The residue that catches the eye in this site is a loop leucine, with antibody tyrosines gathered around its side chain and its backbone paired with CDR-H3. It belongs to our target, the MazF toxin from Desulfurellales, possibly represented here by a single domain. The binder is an antibody Fv.

Target sequence: MTRYSFGDIVIIGFPFTNMNNAVMRPAMVLVDIGDEDVIVCKITSQKRDVDTDLYINNWRDKGLLRQSYVRLSKIATLNRKDIKKKMDRLNEEDIEKAKDILRKLLEL

Starting design: VH: EVQLVESGGGLVQPGGSLRLSCAASGFSVSNFPIHWVRQAPGQGLEWVAYIDADSGRTSYADSVKGRFTISADTSKNTAYLQMNSLRAEDTAVYYCARIGFDIDADPMTSYLYYWGQGTLVTVSS VL: DIQMTQSPSSLSASVGDRVTITCRASQSIGDGLAWYQQKPGKAPKLLIYSASSLASGVPSRFSGSRSGTDFTLTISSLQPEDFATYYCQQSPSDDNTGTFGQGTKVEIK

In silico complex, binder last:
Amino acid sequence: MTRYSFGDIVIIGFPFTNMNNAVMRPAMVLVDIGDEDVIVCKITSQKRDVDTDLYINNWRDKGLLRQSYVRLSKIATLNRKDIKKKMDRLNEEDIEKAKDILRKLLEL
Amino acid sequence: EVQLVESGGGLVQPGGSLRLSCAASGFSVSNFPIHWVRQAPGQGLEWVAYIDADSGRTSYADSVKGRFTISADTSKNTAYLQMNSLRAEDTAVYYCARIGFDIDADPMTSYLYYWGQGTLVTVSS
Amino acid sequence: DIQMTQSPSSLSASVGDRVTITCRASQSIGDGLAWYQQKPGKAPKLLIYSASSLASGVPSRFSGSRSGTDFTLTISSLQPEDFATYYCQQSPSDDNTGTFGQGTKVEIK
Repeated sequence: MTRYSFGDIVIIGFPFTNMNNAVMRPAMVLVDIGDEDVIVCKITSQKRDVDTDLYINNWRDKGLLRQSYVRLSKIATLNRKDIKKKMDRLNEEDIEKAKDILRKLLEL
Repeated sequence: EVQLVESGGGLVQPGGSLRLSCAASGFSVSNFPIHWVRQAPGQGLEWVAYIDADSGRTSYADSVKGRFTISADTSKNTAYLQMNSLRAEDTAVYYCARIGFDIDADPMTSYLYYWGQGTLVTVSS
Repeated sequence: DIQMTQSPSSLSASVGDRVTITCRASQSIGDGLAWYQQKPGKAPKLLIYSASSLASGVPSRFSGSRSGTDFTLTISSLQPEDFATYYCQQSPSDDNTGTFGQGTKVEIK
């Protein structure tokens, strides 16, 4: 039984009916509720000039081929079964920055 | 920092065996598949095998099926290539490599981004 | 099985020349193709991924393109450090092999 933590980078997978390949997308974990649900944020390479994106330091080491961002404004709840693998985890500095951005975004 | 270090190469007679090691650091081998790629002297790159340690899935090139076995020890963060029934044509530098992802692709694609330095295997009478 | 046919097998060019290397897939692979550079005694280095995307740290004189199953690596102005062998590779996945082209040796005159 895998538990996810804030700042974990995971691969989300969707099976295809007509092909052997799954559609995979990266995301950052916000919280593992401990039942069937895990809350995540989108990871993207598309830069925006906004305060709610977090640049991922050392993205090369985390399995990404180009500069990438956590889009903290794009939050989703997933079923745990849709998470196929944990890739890595944000470094400590980025985790603290993510928390600061979320506090401001959520007016906490 | 991601690093891969191959070891275990050497000189071996035809029909012999060797086990290559790929020691990984900066990531967990349970999180990323490890690939083996070889290059015979003066020749091109040939994909050999892959292991996804998390799922236990493996795949082999036809040229090595039944003779080579890929495995991983996640407690040592190391992948292995057991090579049996070695032939002269198995003479090559053997590289291990780890993927990186293009998250902009639909579906997402992967490419061999991190490579070790290689270890030489010579199969000769 | 997908075969990757690379051409030419070798070429010689002068510094400043435009160099073009091609790779043909035996069936459609979409944009799922990489180009690698390998210098003597060294491991391969990823140059281009997804047919046309430049890997981090790769000079902008390198570019890649696709037309159907035909892929092209272009060096717009060849430099002395570009002496190397270049390989294309189909993107590996859980369900297929990552087949390499035969390689193109680029020699600087």

Every structure and outcome here comes from a model's prediction, and none from an experiment. Numbering runs sequentially along each chain. Binder residues carry a VH or VL label, and unlabelled residues are the target's.

That leucine is L65. At the start, VH Y111, VH Y113 and VL Y49 lie against it, while VH F101 pairs its backbone with G63 and L65. Nearby is a hydrophobic patch of I11, M24 and M87, and around the edge R25, R66 and K85 meet binder aspartates. Each step mutates the baseline, the best design so far.

## Step 1: VH F32->R

VH F32->R is predicted to be very harmful to binding, so the baseline stays. The CDR-H1 phenylalanine rests on G63 and M87, whereas with arginine the model cannot place the antibody with confidence. My inference is that a long, positive side chain is unwelcome beside M87, on a face that already carries K62 and K85.

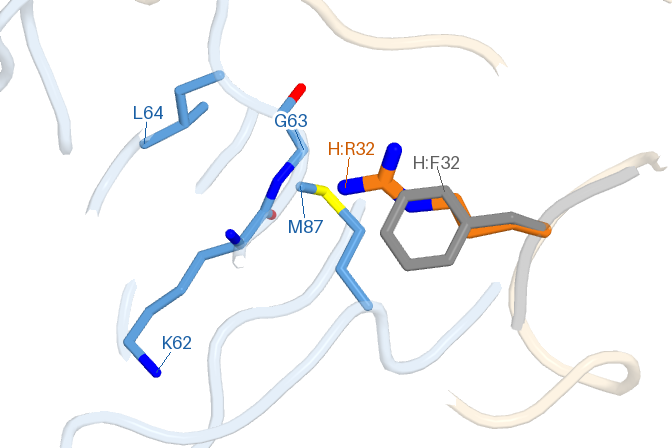
VH F32->R is laid onto the earlier pose near K62, G63, L64 and M87, with the old side chain gray, the new one orange and target residues blue. Only one of the repeated predictions is pictured each time, with dashes for its possible hydrogen bonds; the text goes by what most predictions agree on, which may be fewer bonds.

## Step 2: VH S30->T + VH D106->E

With VH S30->T + VH D106->E, the binder is expected to hold the target more strongly, and the pair enters the baseline. In CDR-H1, threonine only grazes K85, as serine did. In CDR-H3, glutamate keeps the aspartate's salt bridge to R25 and also packs against that arginine. The extra methylene could help, but the mutations arrive together, so neither can claim the gain.

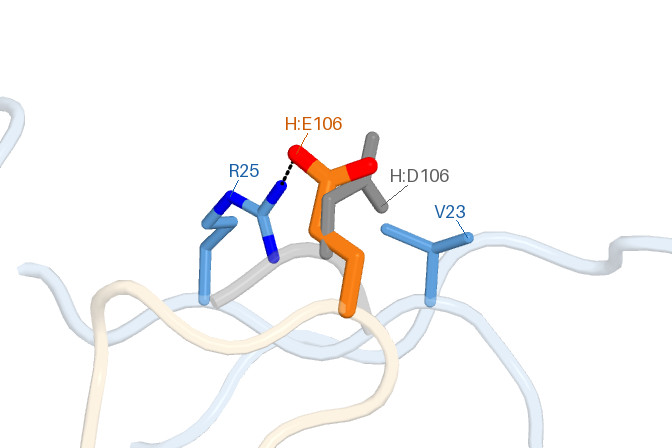
VH D106->E is shown with target V23 and R25.

## Step 3: VH M108->L

After VH M108->L, modelled binding moves neither up nor down, and methionine stays. Both side chains sit against I11 and M24. This part of CDR-H3 apparently needs a medium-sized hydrophobe, with little preference between flexible and branched.

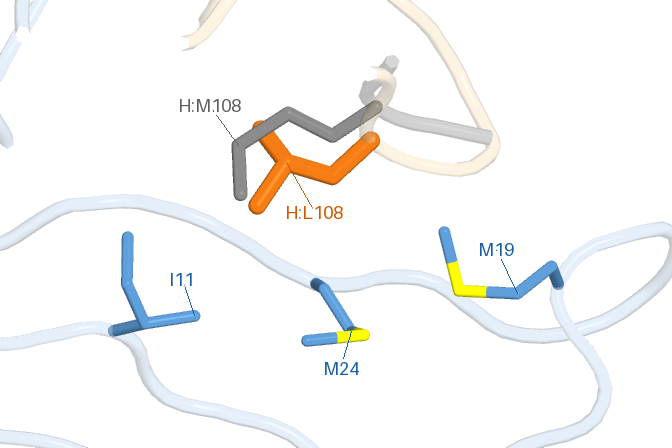
VH M108->L is shown with target I11, M19 and M24.

## Step 4: VH Y111->P + VL D95->R

The variant VH Y111->P + VL D95->R behaves in prediction as a badly compromised binder and is dropped. The tyrosine covers L65, while the CDR-L3 aspartate has no steady contact with the target. The variant has no reliable pose. Proline removes the ring and could distort CDR-H3, and arginine adds positive charge near a basic site, but we cannot separate their effects.

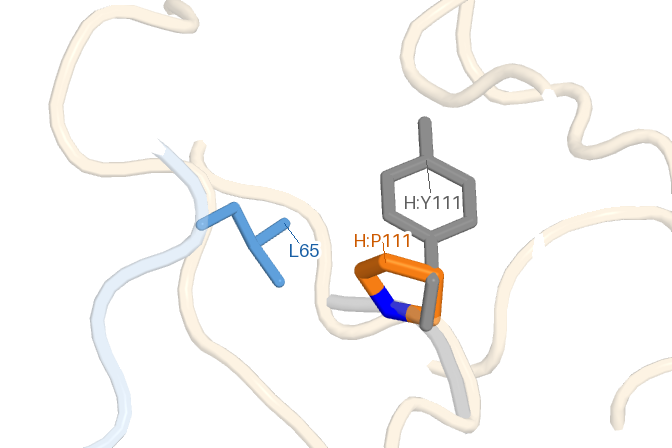
VH Y111->P is shown with target L65.

## Step 5: VH F101->W

For VH F101->W, the predicted outcome is a large gain of affinity, and this becomes the baseline. Phenylalanine packs on M87. Tryptophan keeps that contact and the backbone hydrogen bonds to G63 and L65, and also reaches I11 and M24. The larger ring probably covers hydrophobic strand surface that phenylalanine leaves unused.

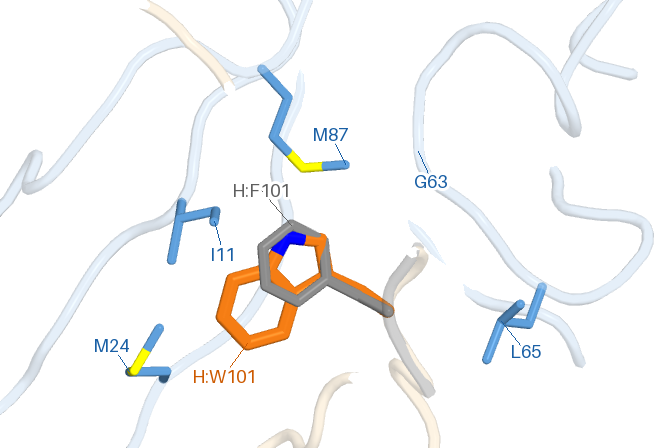
VH F101->W is shown with target I11, M24, G63, L65 and M87.

## Step 6: VH W101->Y

VH W101->Y is predicted to be inconsequential for binding, so tryptophan remains. Tyrosine preserves the backbone pairing and touches I11 and M87, though it misses M24, and VH M108 loses its packing on R25. Those losses seem affordable. What tyrosine and tryptophan share, and phenylalanine lacks, is contact with I11, which suggests that reach matters here.

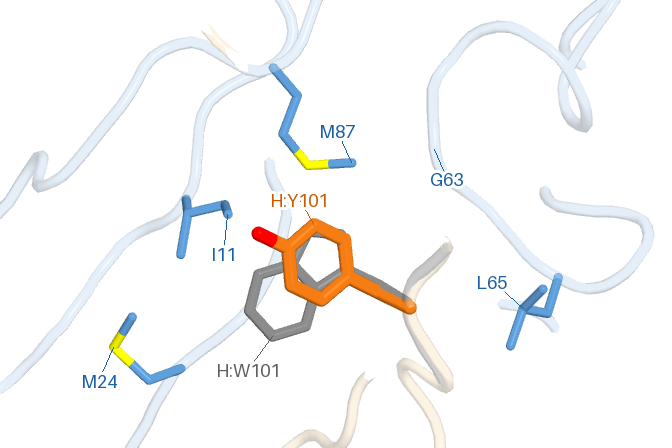
VH W101->Y is shown with target I11, M24, G63, L65 and M87.

## Step 7: VH G100->N

Given VH G100->N, the binder is expected to bind more strongly, and the mutation is carried forward. Glycine scarcely meets G63 and L65. Asparagine packs along G63, L64 and L65 and hydrogen-bonds to the backbone of R60 and L64. A small amide is well suited to satisfying exposed main chain like this.

The neighbours adjust too: VH R98 gains a hydrogen bond to the R60 backbone and VH Y113 also bonds to R60, while VL Y49 loses its bond to R66. I read the gain as a snugger fit around the target's loop.

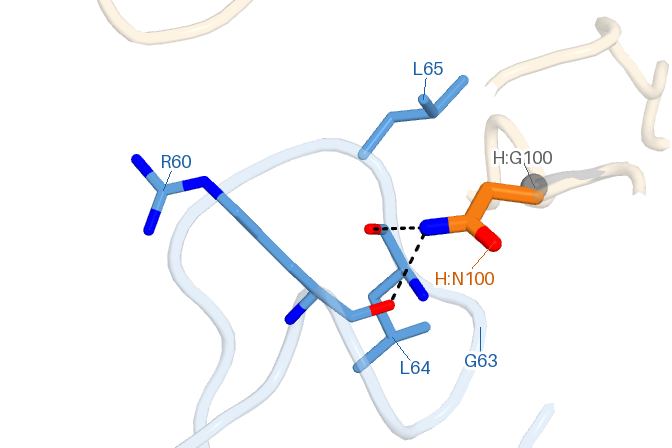
VH G100->N is shown with target R60, G63, L64 and L65.

## Step 8: VH P107->S

Computed binding holds level after VH P107->S, and proline is retained. Proline brushes A22, and serine brushes A22 and M24. Next door, VH E106 trades its R25 salt bridge for a backbone hydrogen bond with M24, and VH W101 adds packing on G63 and K85. The loop seems able to settle into a different, equally good arrangement.

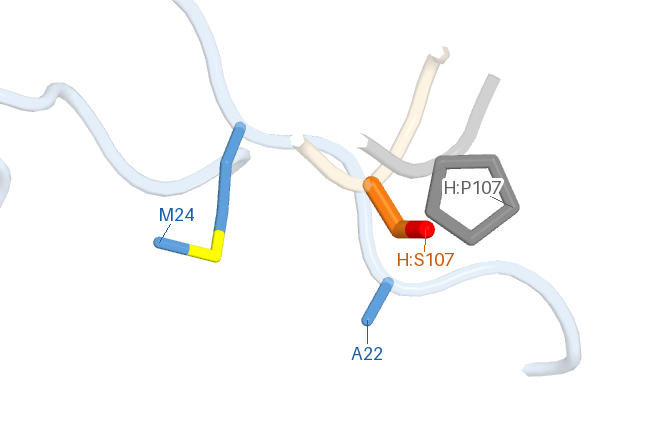
VH P107->S is shown with target A22 and M24.

## Step 9: VH Y114->Q

The VH Y114->Q variant is modelled as equivalent to the baseline and is not adopted. Tyrosine packs on R60 and D61 and hydrogen-bonds to both, whereas glutamine hardly touches either. The contacts do not explain why so much can go at no cost, and they warn us that a busy residue need not be an essential one.

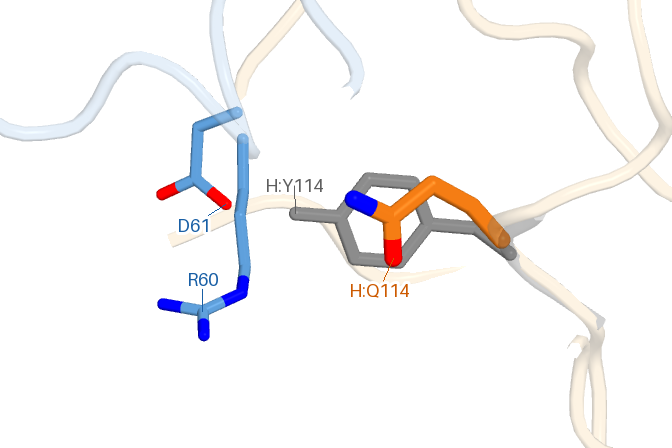
VH Y114->Q is shown with target R60 and D61.

## Step 10: VL Y49->M

For VL Y49->M, the prediction is no change in affinity, so the baseline stands. This framework tyrosine lies on L65, and methionine lies on both L65 and R66. Elsewhere, VH D102 gains a salt bridge to R66, VH D104 packs against the same arginine, and VH I103 exchanges L64 for S45. The added contacts bring no net benefit.

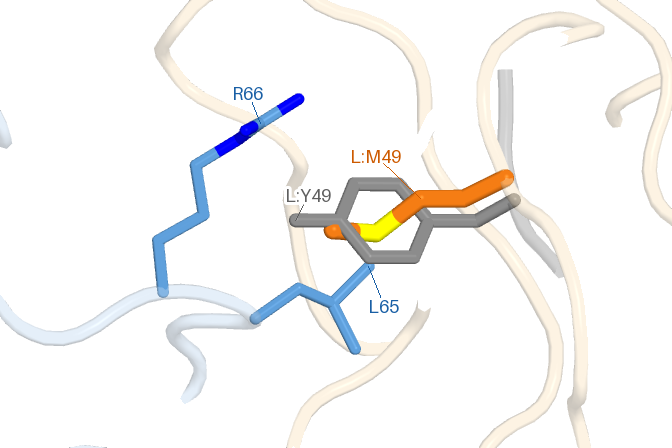
VL Y49->M is shown with target L65 and R66.

## Step 11: VL Y49->N

VL Y49->N makes no appreciable difference to predicted binding, and tyrosine is kept. Asparagine still touches L65, while VH I103 again loses L64. With aromatic, aliphatic and small polar side chains all accepted, this position appears to be a permissive edge of the interface.

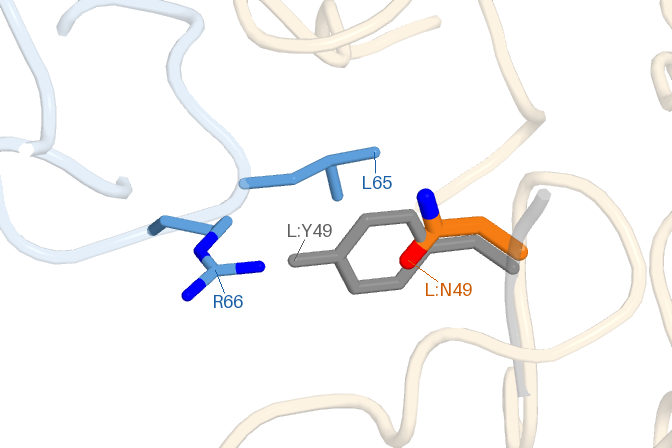
VL Y49->N is shown with target L65 and R66.

## Step 12: VH E106->D

If we revert with VH E106->D, the binder is expected to bind about as strongly, and glutamate stays. Either acid forms the salt bridge to R25, so side-chain length seems unimportant now. That hints at a role for VH T30 in step 2, although the baseline has changed since then and threonine is never tested alone.

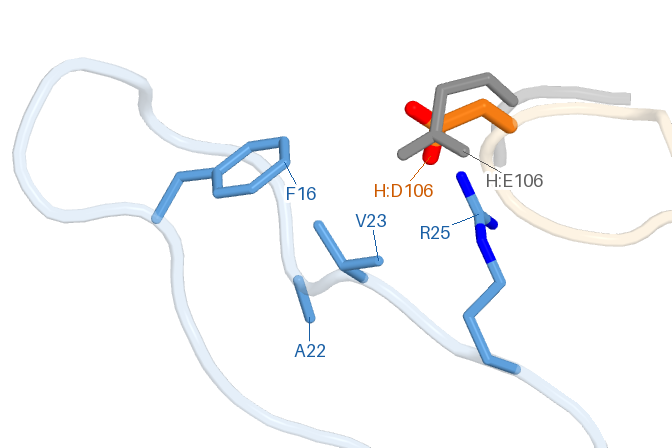
VH E106->D is shown with target F16, A22, V23 and R25.

## Step 13: VH F32->S + VL D94->N

Per the model, VH F32->S + VL D94->N leaves binding about where it is, and neither is carried forward. Serine gives up the packing on G63 and M87 and merely skims K85, and VH N31 loses its hydrogen bond to the M87 backbone. The CDR-L3 position makes no steady contact before or after. Unless the mutations offset each other, the ring is dispensable here, which suggests that step 1 reflects arginine's charge or length.

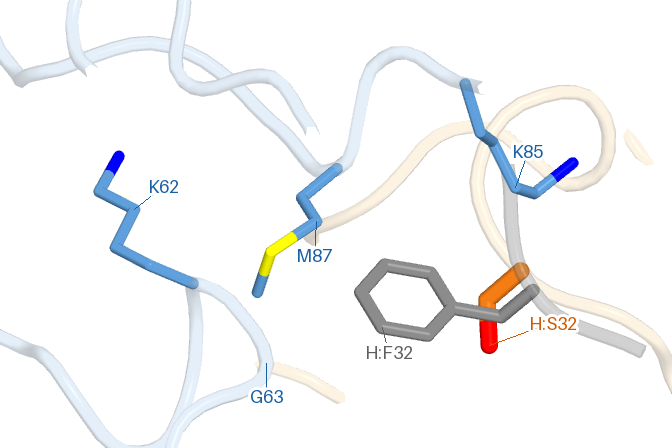
VH F32->S is shown with target K62, G63, K85 and M87.

## Step 14: VH R98->Y

The VH R98->Y variant is predicted to be a far poorer binder and is discarded. From the base of CDR-H3, arginine hydrogen-bonds to the backbone of R60 and D61. With tyrosine, no trustworthy pose emerges. A guanidinium suits the exposed carbonyls at a helix end, and a rigid phenol probably cannot take its place. Arginine may also support the shape of CDR-H3 itself.

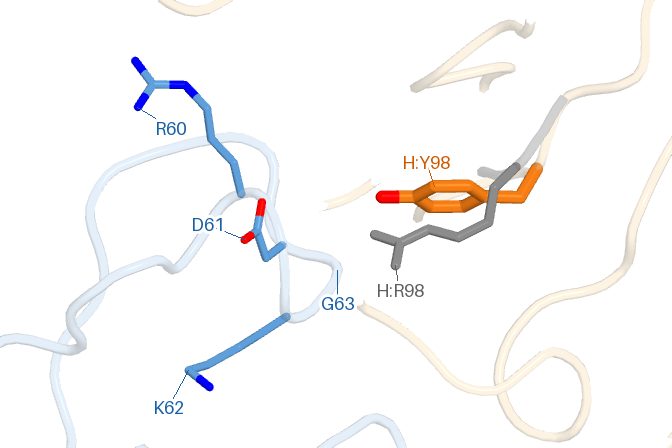
VH R98->Y is laid onto the earlier pose near target R60, D61, K62 and G63.

## Step 15: VH D52->Y + VH W101->S

For VH D52->Y + VH W101->S, the predicted outcome is a large loss of affinity, and the baseline is unchanged. The CDR-H2 aspartate forms a salt bridge with K85, and the tryptophan covers I11, M24 and M87. The model finds no convincing placement without them. Serine is too small to span that patch and tyrosine lacks the charge, so either or both could be responsible.

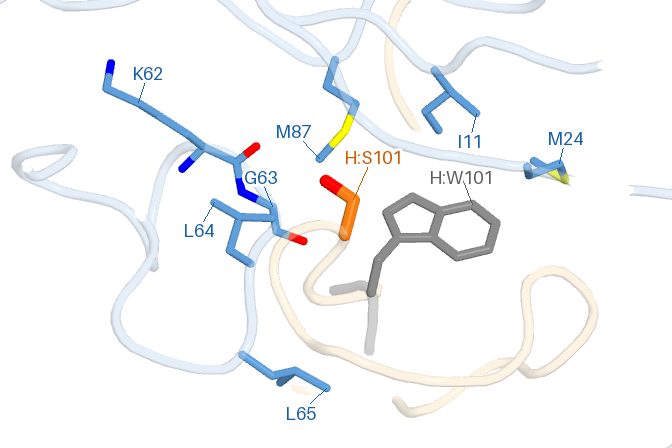
VH W101->S is laid onto the earlier pose near target I11, M24, the K62 to L65 stretch and M87.

## What the target asks for

The best design is the baseline from step 7, carrying VH S30->T + VH G100->N + VH F101->W + VH D106->E. It has a confidently modelled interface and is predicted to bind far better than the start.

Final design: VH: EVQLVESGGGLVQPGGSLRLSCAASGFSVTNFPIHWVRQAPGQGLEWVAYIDADSGRTSYADSVKGRFTISADTSKNTAYLQMNSLRAEDTAVYYCARINWDIDAEPMTSYLYYWGQGTLVTVSS VL: DIQMTQSPSSLSASVGDRVTITCRASQSIGDGLAWYQQKPGKAPKLLIYSASSLASGVPSRFSGSRSGTDFTLTISSLQPEDFATYYCQQSPSDDNTGTFGQGTKVEIK

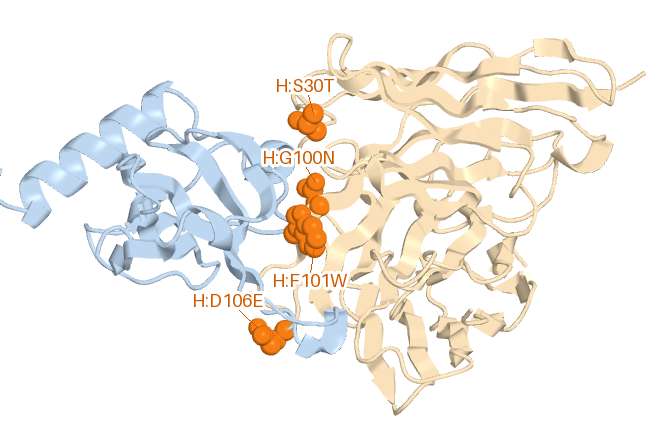
The final complex has the target in pale blue, the binder in pale orange and the side chains that differ from the start as orange spheres.

The predictions favor an interface carried by CDR-H3. At VH 101 they prefer tryptophan or tyrosine, reaching I11 and M87 while the backbone pairs with G63 and L65. At VH 100 they prefer asparagine to glycine, and at VH 98 arginine to tyrosine, both bonding to the target's main chain around R60.

Around that core, methionine or leucine at VH 108 covers I11 and M24, and either acid at VH 106 meets R25. The best design also sets VH D52 and VH D54 against K85, VH D104 against R66 and VH Y111 against L65, though their individual worth is untested. VH 107, VH 114 and VL 49 tolerate the substitutions tried, and VH 32 appears to accept a small residue.

The predictions argue against arginine at VH 32 and against giving up VH R98 for a ring. They also disfavor VH Y111->P + VL D95->R and VH D52->Y + VH W101->S, each judged only as a pair.